The surface this nanobody covers is made of a helix, neighbouring strands and several loops of its target, a HicA family toxin from a type II toxin-antitoxin system in the Microgenomates group.

Target sequence: MKILFGHYELCKCLDKLGFVPEKQHGTSHVKFSTPKGHTVPKGSRPFIIVIYNKKQYHPHTCSSYLRQIVQLGFDRDIVITYLQDQY

Starting nanobody, numbered sequentially along the chain: EVQLVESGGGLVQPGGSLRLSCVGSGRIRGILYMGWYRQAPGQEPEFLARITLFGRIEYADSVKGRFTISRDLAKSTVYLQMDYLKPEDTAVYYCNAFLIRGFEEAWGQGTQVTVSS

The predicted pose of the binder on its target:
Amino acid sequence: MKILFGHYELCKCLDKLGFVPEKQHGTSHVKFSTPKGHTVPKGSRPFIIVIYNKKQYHPHTCSSYLRQIVQLGFDRDIVITYLQDQY
Amino acid sequence: EVQLVESGGGLVQPGGSLRLSCVGSGRIRGILYMGWYRQAPGQEPEFLARITLFGRIEYADSVKGRFTISRDLAKSTVYLQMDYLKPEDTAVYYCNAFLIRGFEEAWGQGTQVTVSS
């Protein structure tokens, strides 16, 4: 089952998980670094690049973001819950 | 778009306190975080504090324990309480906001804080 969301829901989820945002000058990207003190698996980059999209990402992009967050050591069910919050 | 207006700056003696305010107008629900920076003449801007959409707070080590950021969501206002001020805190203080829509930053005009006897 695919979970659909846009950049707004993704940013809110990453904030709730404790990620630290940093604007990437000259791009439509924001780098969200993993929370301070959070241990990531070996070989993983400790950040997620969020690309601006006004409404909703393509389903494959949504799956990719969900996979990236989970691969950084976050619980899948909690992440899905945060992505579906209406804040 | 979001407009930010700072207030509360001024001249204060060492050891004194000031409370800065930053009033936002426009589409407030599109803000990922709001925060404070300062810049003294001839120096790079220095991050001081920020508060995120869900209320997480970060401080620069240089001001931790002396400065407190807070907000009043009903008034669309963020505050910076500055205690135990030192001459080294003399600078122009800027409020900023990071907008989720467009991934753009908004900045206020700045307010002067001068700590001198």

Every structure and binding effect here is computed, not measured. Each mutant is compared with the template, the best design so far, which at first has no reliable pose on the target.

Following Thr52→Asn and Leu53→Tyr in CDR2 and Ile100→Phe in CDR3, the complex shows impaired predicted binding. Neither design settles into a credible pose, so contacts cannot explain the difference, and the template stays.

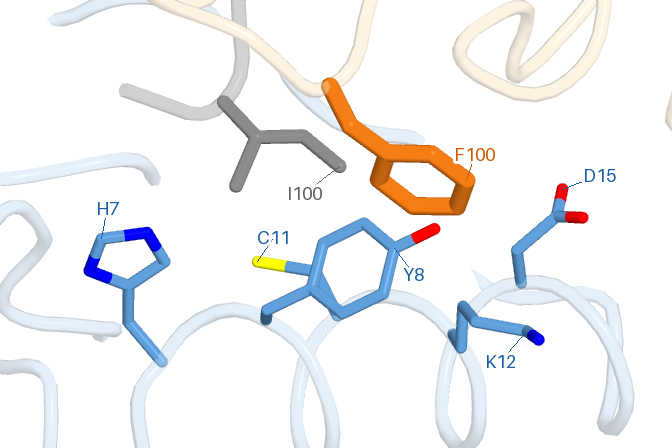
Ile100→Phe near target His7, Tyr8 and Lys12, with the old side chain gray, the new one orange and target residues blue. Dashes in these pictures mark polar contacts in a single prediction; some don't hold up in repeat predictions, and the text doesn't count them.

The thing to know about Arg56→Val in CDR2 is that it greatly strengthens the predicted interaction. A definite pose appears, with the valine resting against target Gly18 and Val20. A compact, nonpolar side chain probably suits this patch better than a long, charged one. This mutant becomes the template.

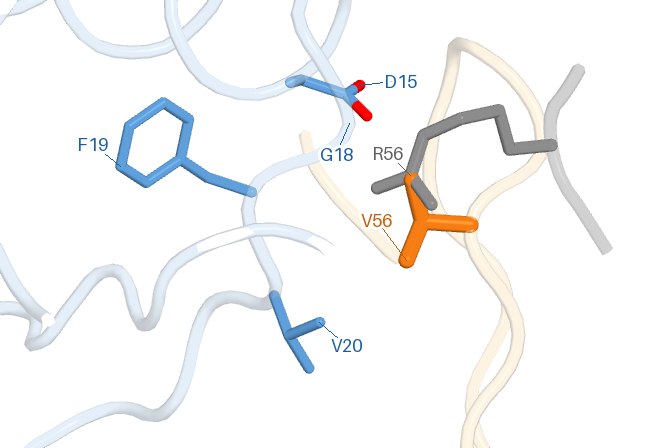
Arg56→Val beside target Gly18, Phe19 and Val20.

Provided Phe98→Leu is present in CDR3, the binder's hold is expected to tighten. Phenylalanine lies against target Lys23 and Val30, whereas leucine keeps only Lys23. Binder Phe103 now packs against Lys23 and forms a backbone hydrogen bond with it, although binder Leu32 and Ile100 lose some helix contacts. The smaller residue may let CDR3 settle closer to Lys23. The change is kept.

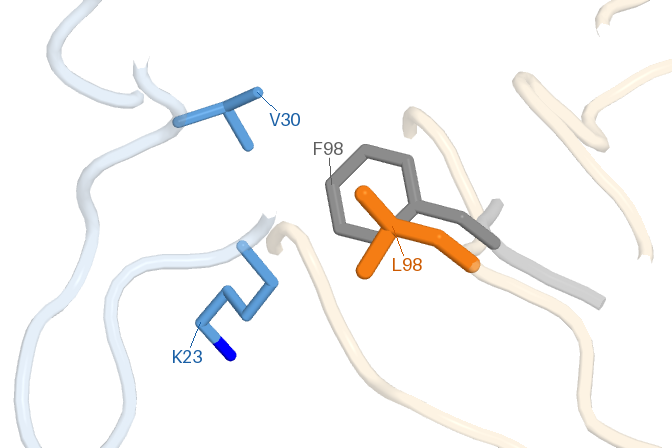
Phe98→Leu with target Lys23 and Val30.

The mutant with Phe54→Arg and Glu58→Gln in CDR2 and Arg101→Lys in CDR3 is predicted to lose affinity. Arg54 still meets target Asp15 and Lys16 but gives up phenylalanine's contacts with Lys12 and Tyr87. Gln58 only grazes target Val20, position 101 remains peripheral, and binder Thr52 and Leu53 lose their hydrogen bonds to Asp15. That loss may matter, but no single change can be blamed.

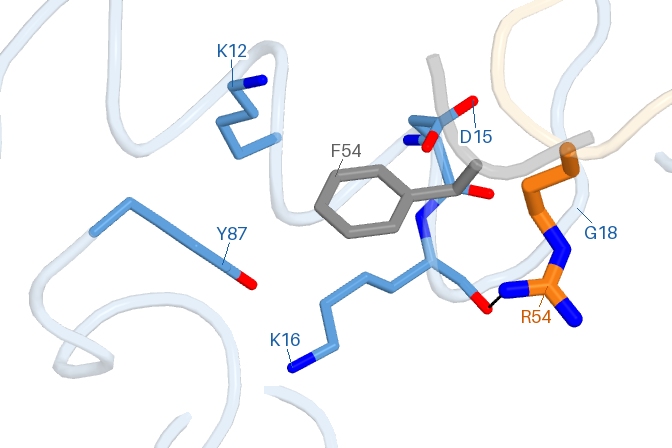
Phe54→Arg among target Lys12, Asp15, Lys16 and Tyr87.

Ile57→Leu in CDR2, when compared with the template, produces roughly equivalent predicted binding. A backbone hydrogen bond to target Lys36 disappears and nothing replaces it, which suggests that it contributes little. The template keeps isoleucine.

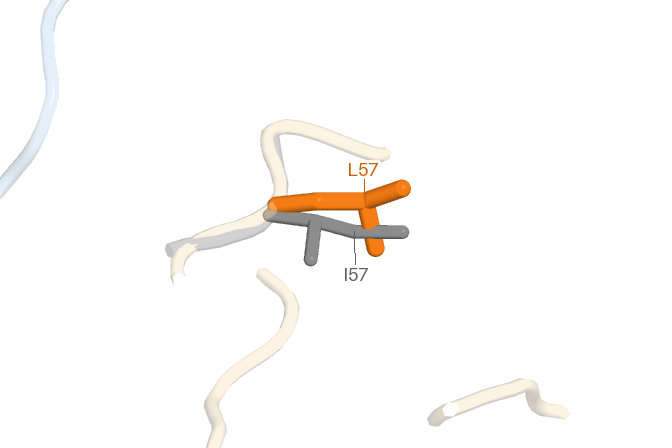
Ile57→Leu, with no target residue near enough to draw.

In the mutant with Glu58→Asp and Tyr59→Ile in CDR2 and Arg101→Glu in CDR3, the modelled interaction is stronger than in the template. The contacts do not show why: position 58 still leans on target Val20, 59 has no lasting partner, and 101 still skims His7 and Tyr52. Added negative charge might suit this lysine-rich surface, but the changes are not tested separately. All three enter the template.

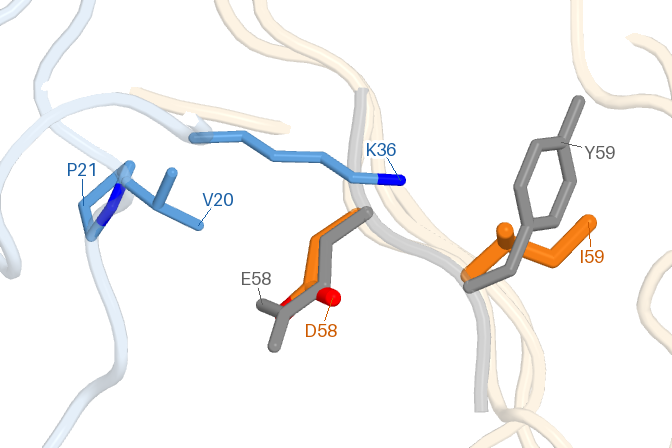
Glu58→Asp and Tyr59→Ile, with target Val20, Pro21 and Lys36.

Following Arg29→Ser in CDR1, predicted binding is essentially unchanged. Neither side chain keeps a contact with the target, so there seems little to gain or lose. Arginine stays.

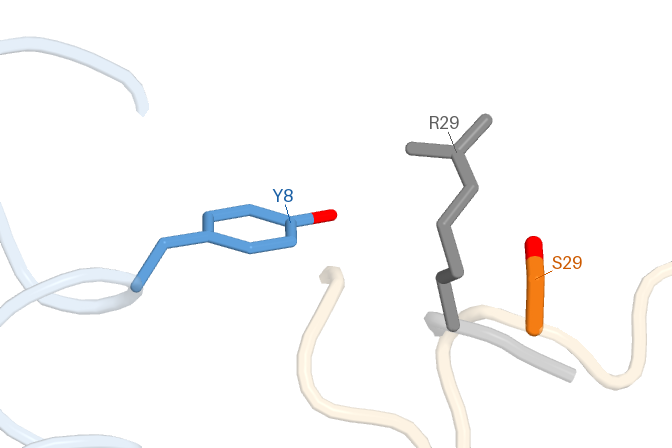
Arg29→Ser near target Tyr8.

The thing to know about Leu32→Thr in CDR1, with Gly55→Ser and Asp58→Tyr in CDR2, is that the combination greatly weakens the predicted interaction. In the template, Leu32 sits against target Pro21 and Phe32, Gly55 brushes Asp15, and Asp58 meets Val20. The mutant has no dependable pose. Lost nonpolar packing at 32 or crowding at the other two positions could be responsible.

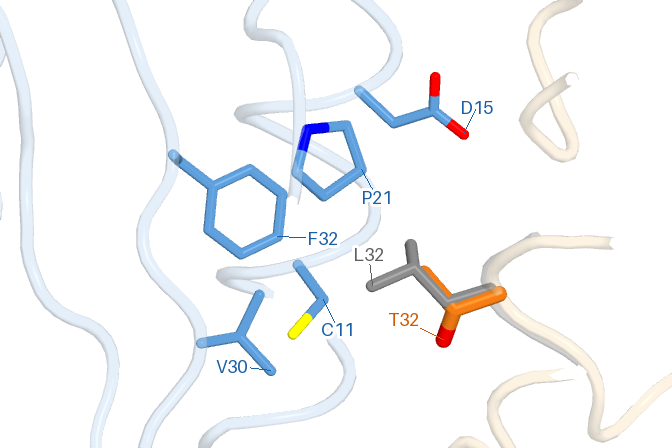
Leu32→Thr laid onto the template's pose, with target Pro21, Val30 and Phe32.

Provided Leu98→Ile is present, the binder's hold is expected to loosen sharply. Leucine packs against target Lys23, but with isoleucine no reliable pose is found. The two are isomers, so shape is the likely issue: isoleucine branches right next to the backbone, whereas leucine and the earlier phenylalanine branch farther out. Leucine stays.

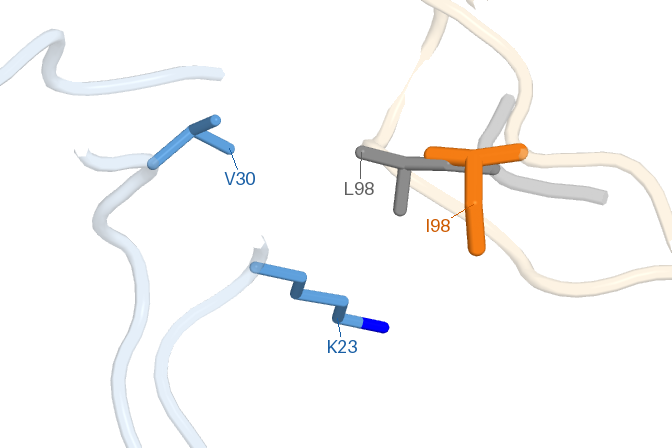
Leu98→Ile with target Lys23 and Val30.

The mutant with Leu32→Val, Arg50→Tyr in CDR2 and Leu98→Gly is predicted to lose much of its affinity. It too lacks a credible pose. The changes shorten the side chain on target Pro21 and Phe32, remove the one on Lys23, and put a ring where arginine only grazes Pro21 and Glu22. Any of these could contribute.

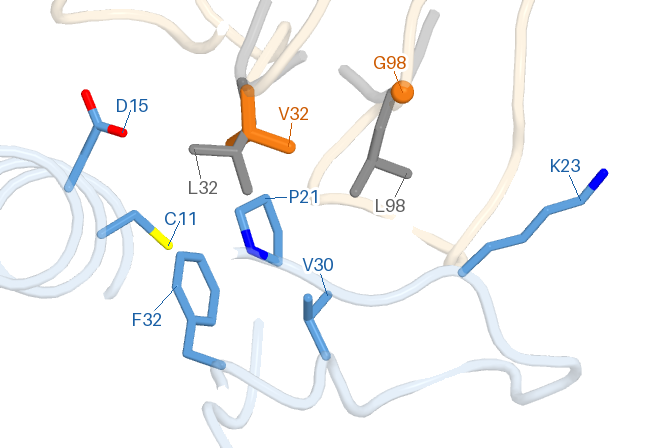
Leu32→Val and Leu98→Gly, with target Pro21, Lys23, Val30 and Phe32.

Glu105→Asp in CDR3, when compared with the template, produces about the same predicted binding. Glutamate hydrogen-bonds to target His25, while the shorter aspartate forms a salt bridge with Lys23. One polar contact apparently substitutes for the other, and glutamate is retained.

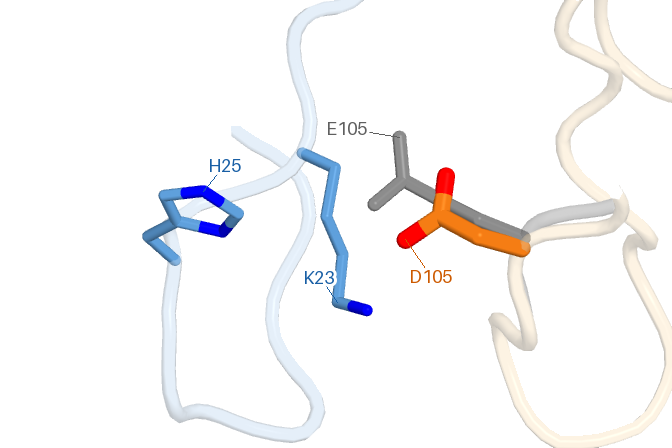
Glu105→Asp with target Lys23 and His25.

In the Arg50→Asp mutant, the modelled interaction is far weaker than in the template. Arginine's light touch on target Pro21 and Glu22 gives way to a salt bridge with Lys23, which also pairs with binder Asp58 and meets binder Phe47. Meanwhile, Lys23 loses its hydrogen bonds with binder Tyr33 and Phe103 and its packing with Leu98. The new charge seems to draw the lysine away from better partners, so a salt bridge has to be judged by what it displaces.

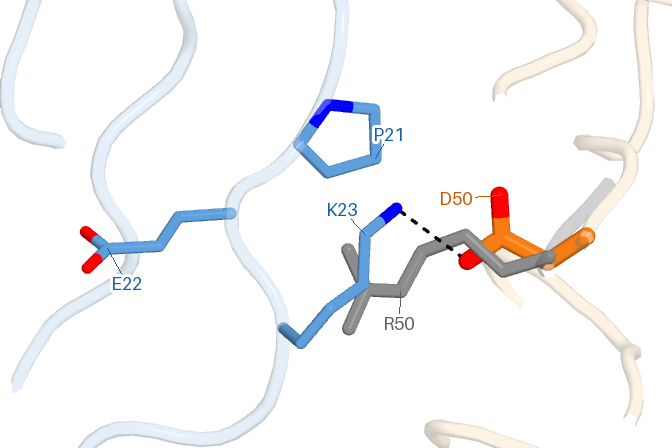
Arg50→Asp beside target Pro21, Glu22 and Lys23.

Following Arg29→Ile, Leu32→Ala and Phe103→Ile in CDR3, the complex shows severely impaired predicted binding. Position 29 still has no partner, and Ala32 leaves target Pro21 and Phe32, only brushing Asp15 and Tyr52. Ile103 keeps the backbone hydrogen bond to Lys23 but loses the ring's packing against His7, Cys11, Lys23, His29, Val30, Val50 and Tyr52. Emptying that pocket is a plausible cause, though its effect cannot be separated from the others.

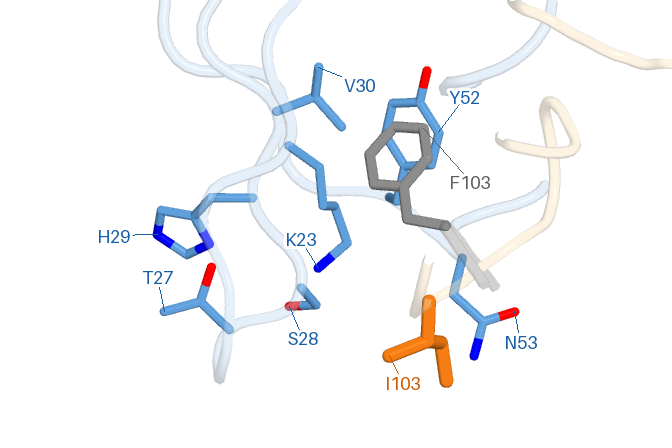
Phe103→Ile with target Lys23, His29, Val30 and Tyr52.

The thing to know about Arg29→Gln is that it leaves the predicted interaction much as it is. Like arginine and serine, glutamine makes no persistent target contact here. The template is unchanged.

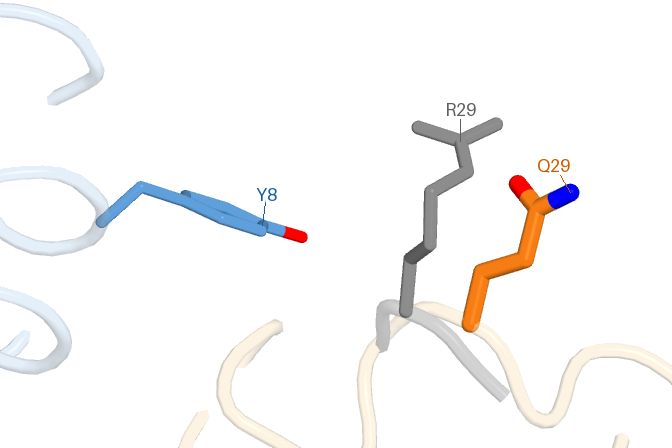
Arg29→Gln near target Tyr8.

Provided Thr52→Ile is present, the binder's hold is expected to loosen greatly. Threonine hydrogen-bonds to target Asp15 and packs against it and Pro21. Isoleucine has no hydroxyl and touches Val20 and Pro21 instead. Binder Val56 loses its contacts with Gly18 and Val20, and Tyr33 its bond to the Lys23 backbone. The position probably needs both small size and a hydrogen-bond donor, so threonine stays.

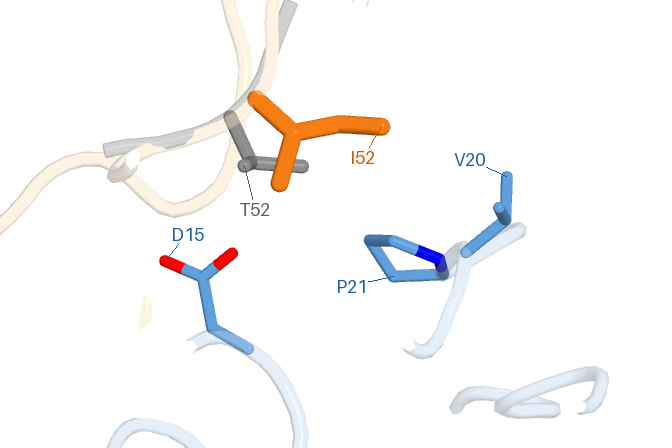
Thr52→Ile with target Asp15, Val20 and Pro21.

The Phe54→Ser mutant is predicted to lose affinity. Serine adds hydrogen bonds to target Asp15 but gives up the ring's packing against Lys12 and Lys16, and binder Tyr33, Thr52 and Val56 each lose a contact. Arginine here also fails to hold Lys12, which suggests that a broad ring across the lysines' hydrocarbon stems is worth more than extra polar bonds.

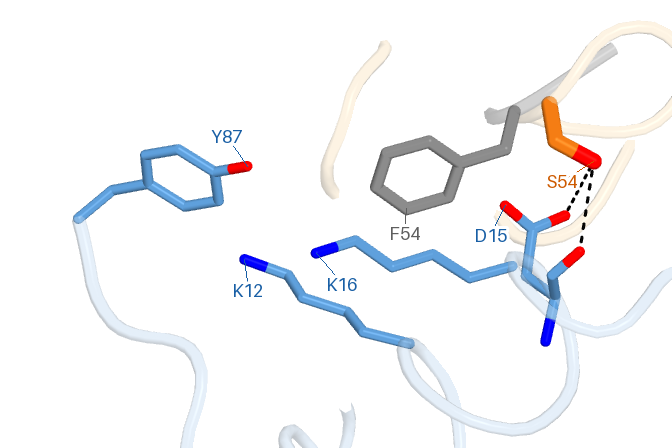
Phe54→Ser among target Lys12, Asp15, Lys16 and Tyr87.

The best design carries Arg56→Val, Glu58→Asp, Tyr59→Ile, Phe98→Leu and Arg101→Glu. It has a confidently modelled interface and is predicted to bind far better than the starting nanobody.

Final sequence: EVQLVESGGGLVQPGGSLRLSCVGSGRIRGILYMGWYRQAPGQEPEFLARITLFGVIDIADSVKGRFTISRDLAKSTVYLQMDYLKPEDTAVYYCNALLIEGFEEAWGQGTQVTVSS

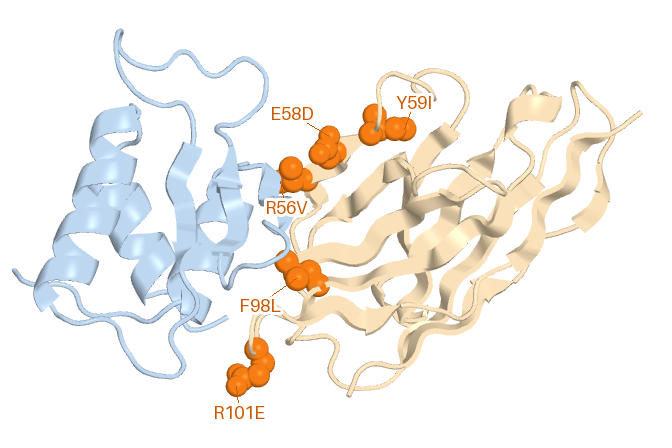
The final complex, with the target pale blue, the binder pale orange and side chains that differ from the start as orange spheres.

For this target, the predictions favor a CDR2 gathered around target Asp15, with a small hydroxyl side chain at binder position 52, backbone hydrogen bonds from 53 and 54, an aromatic ring at 54 across Lys12 and Lys16, and a compact nonpolar residue at 56 against Gly18 and Val20. They also favor surrounding target Lys23 with binder Tyr33, Leu98 and Phe103. The ring at 103 and a leucine at 32, on target Pro21 and Phe32, both look worth keeping, although neither is tested alone.

The modelled interface tolerates serine or glutamine at binder position 29, leucine at 57 and either acid at 105. The predictions argue against arginine at 56, isoleucine at 52 or 98, a small polar residue at 54, and an acid at 50 that competes for target Lys23.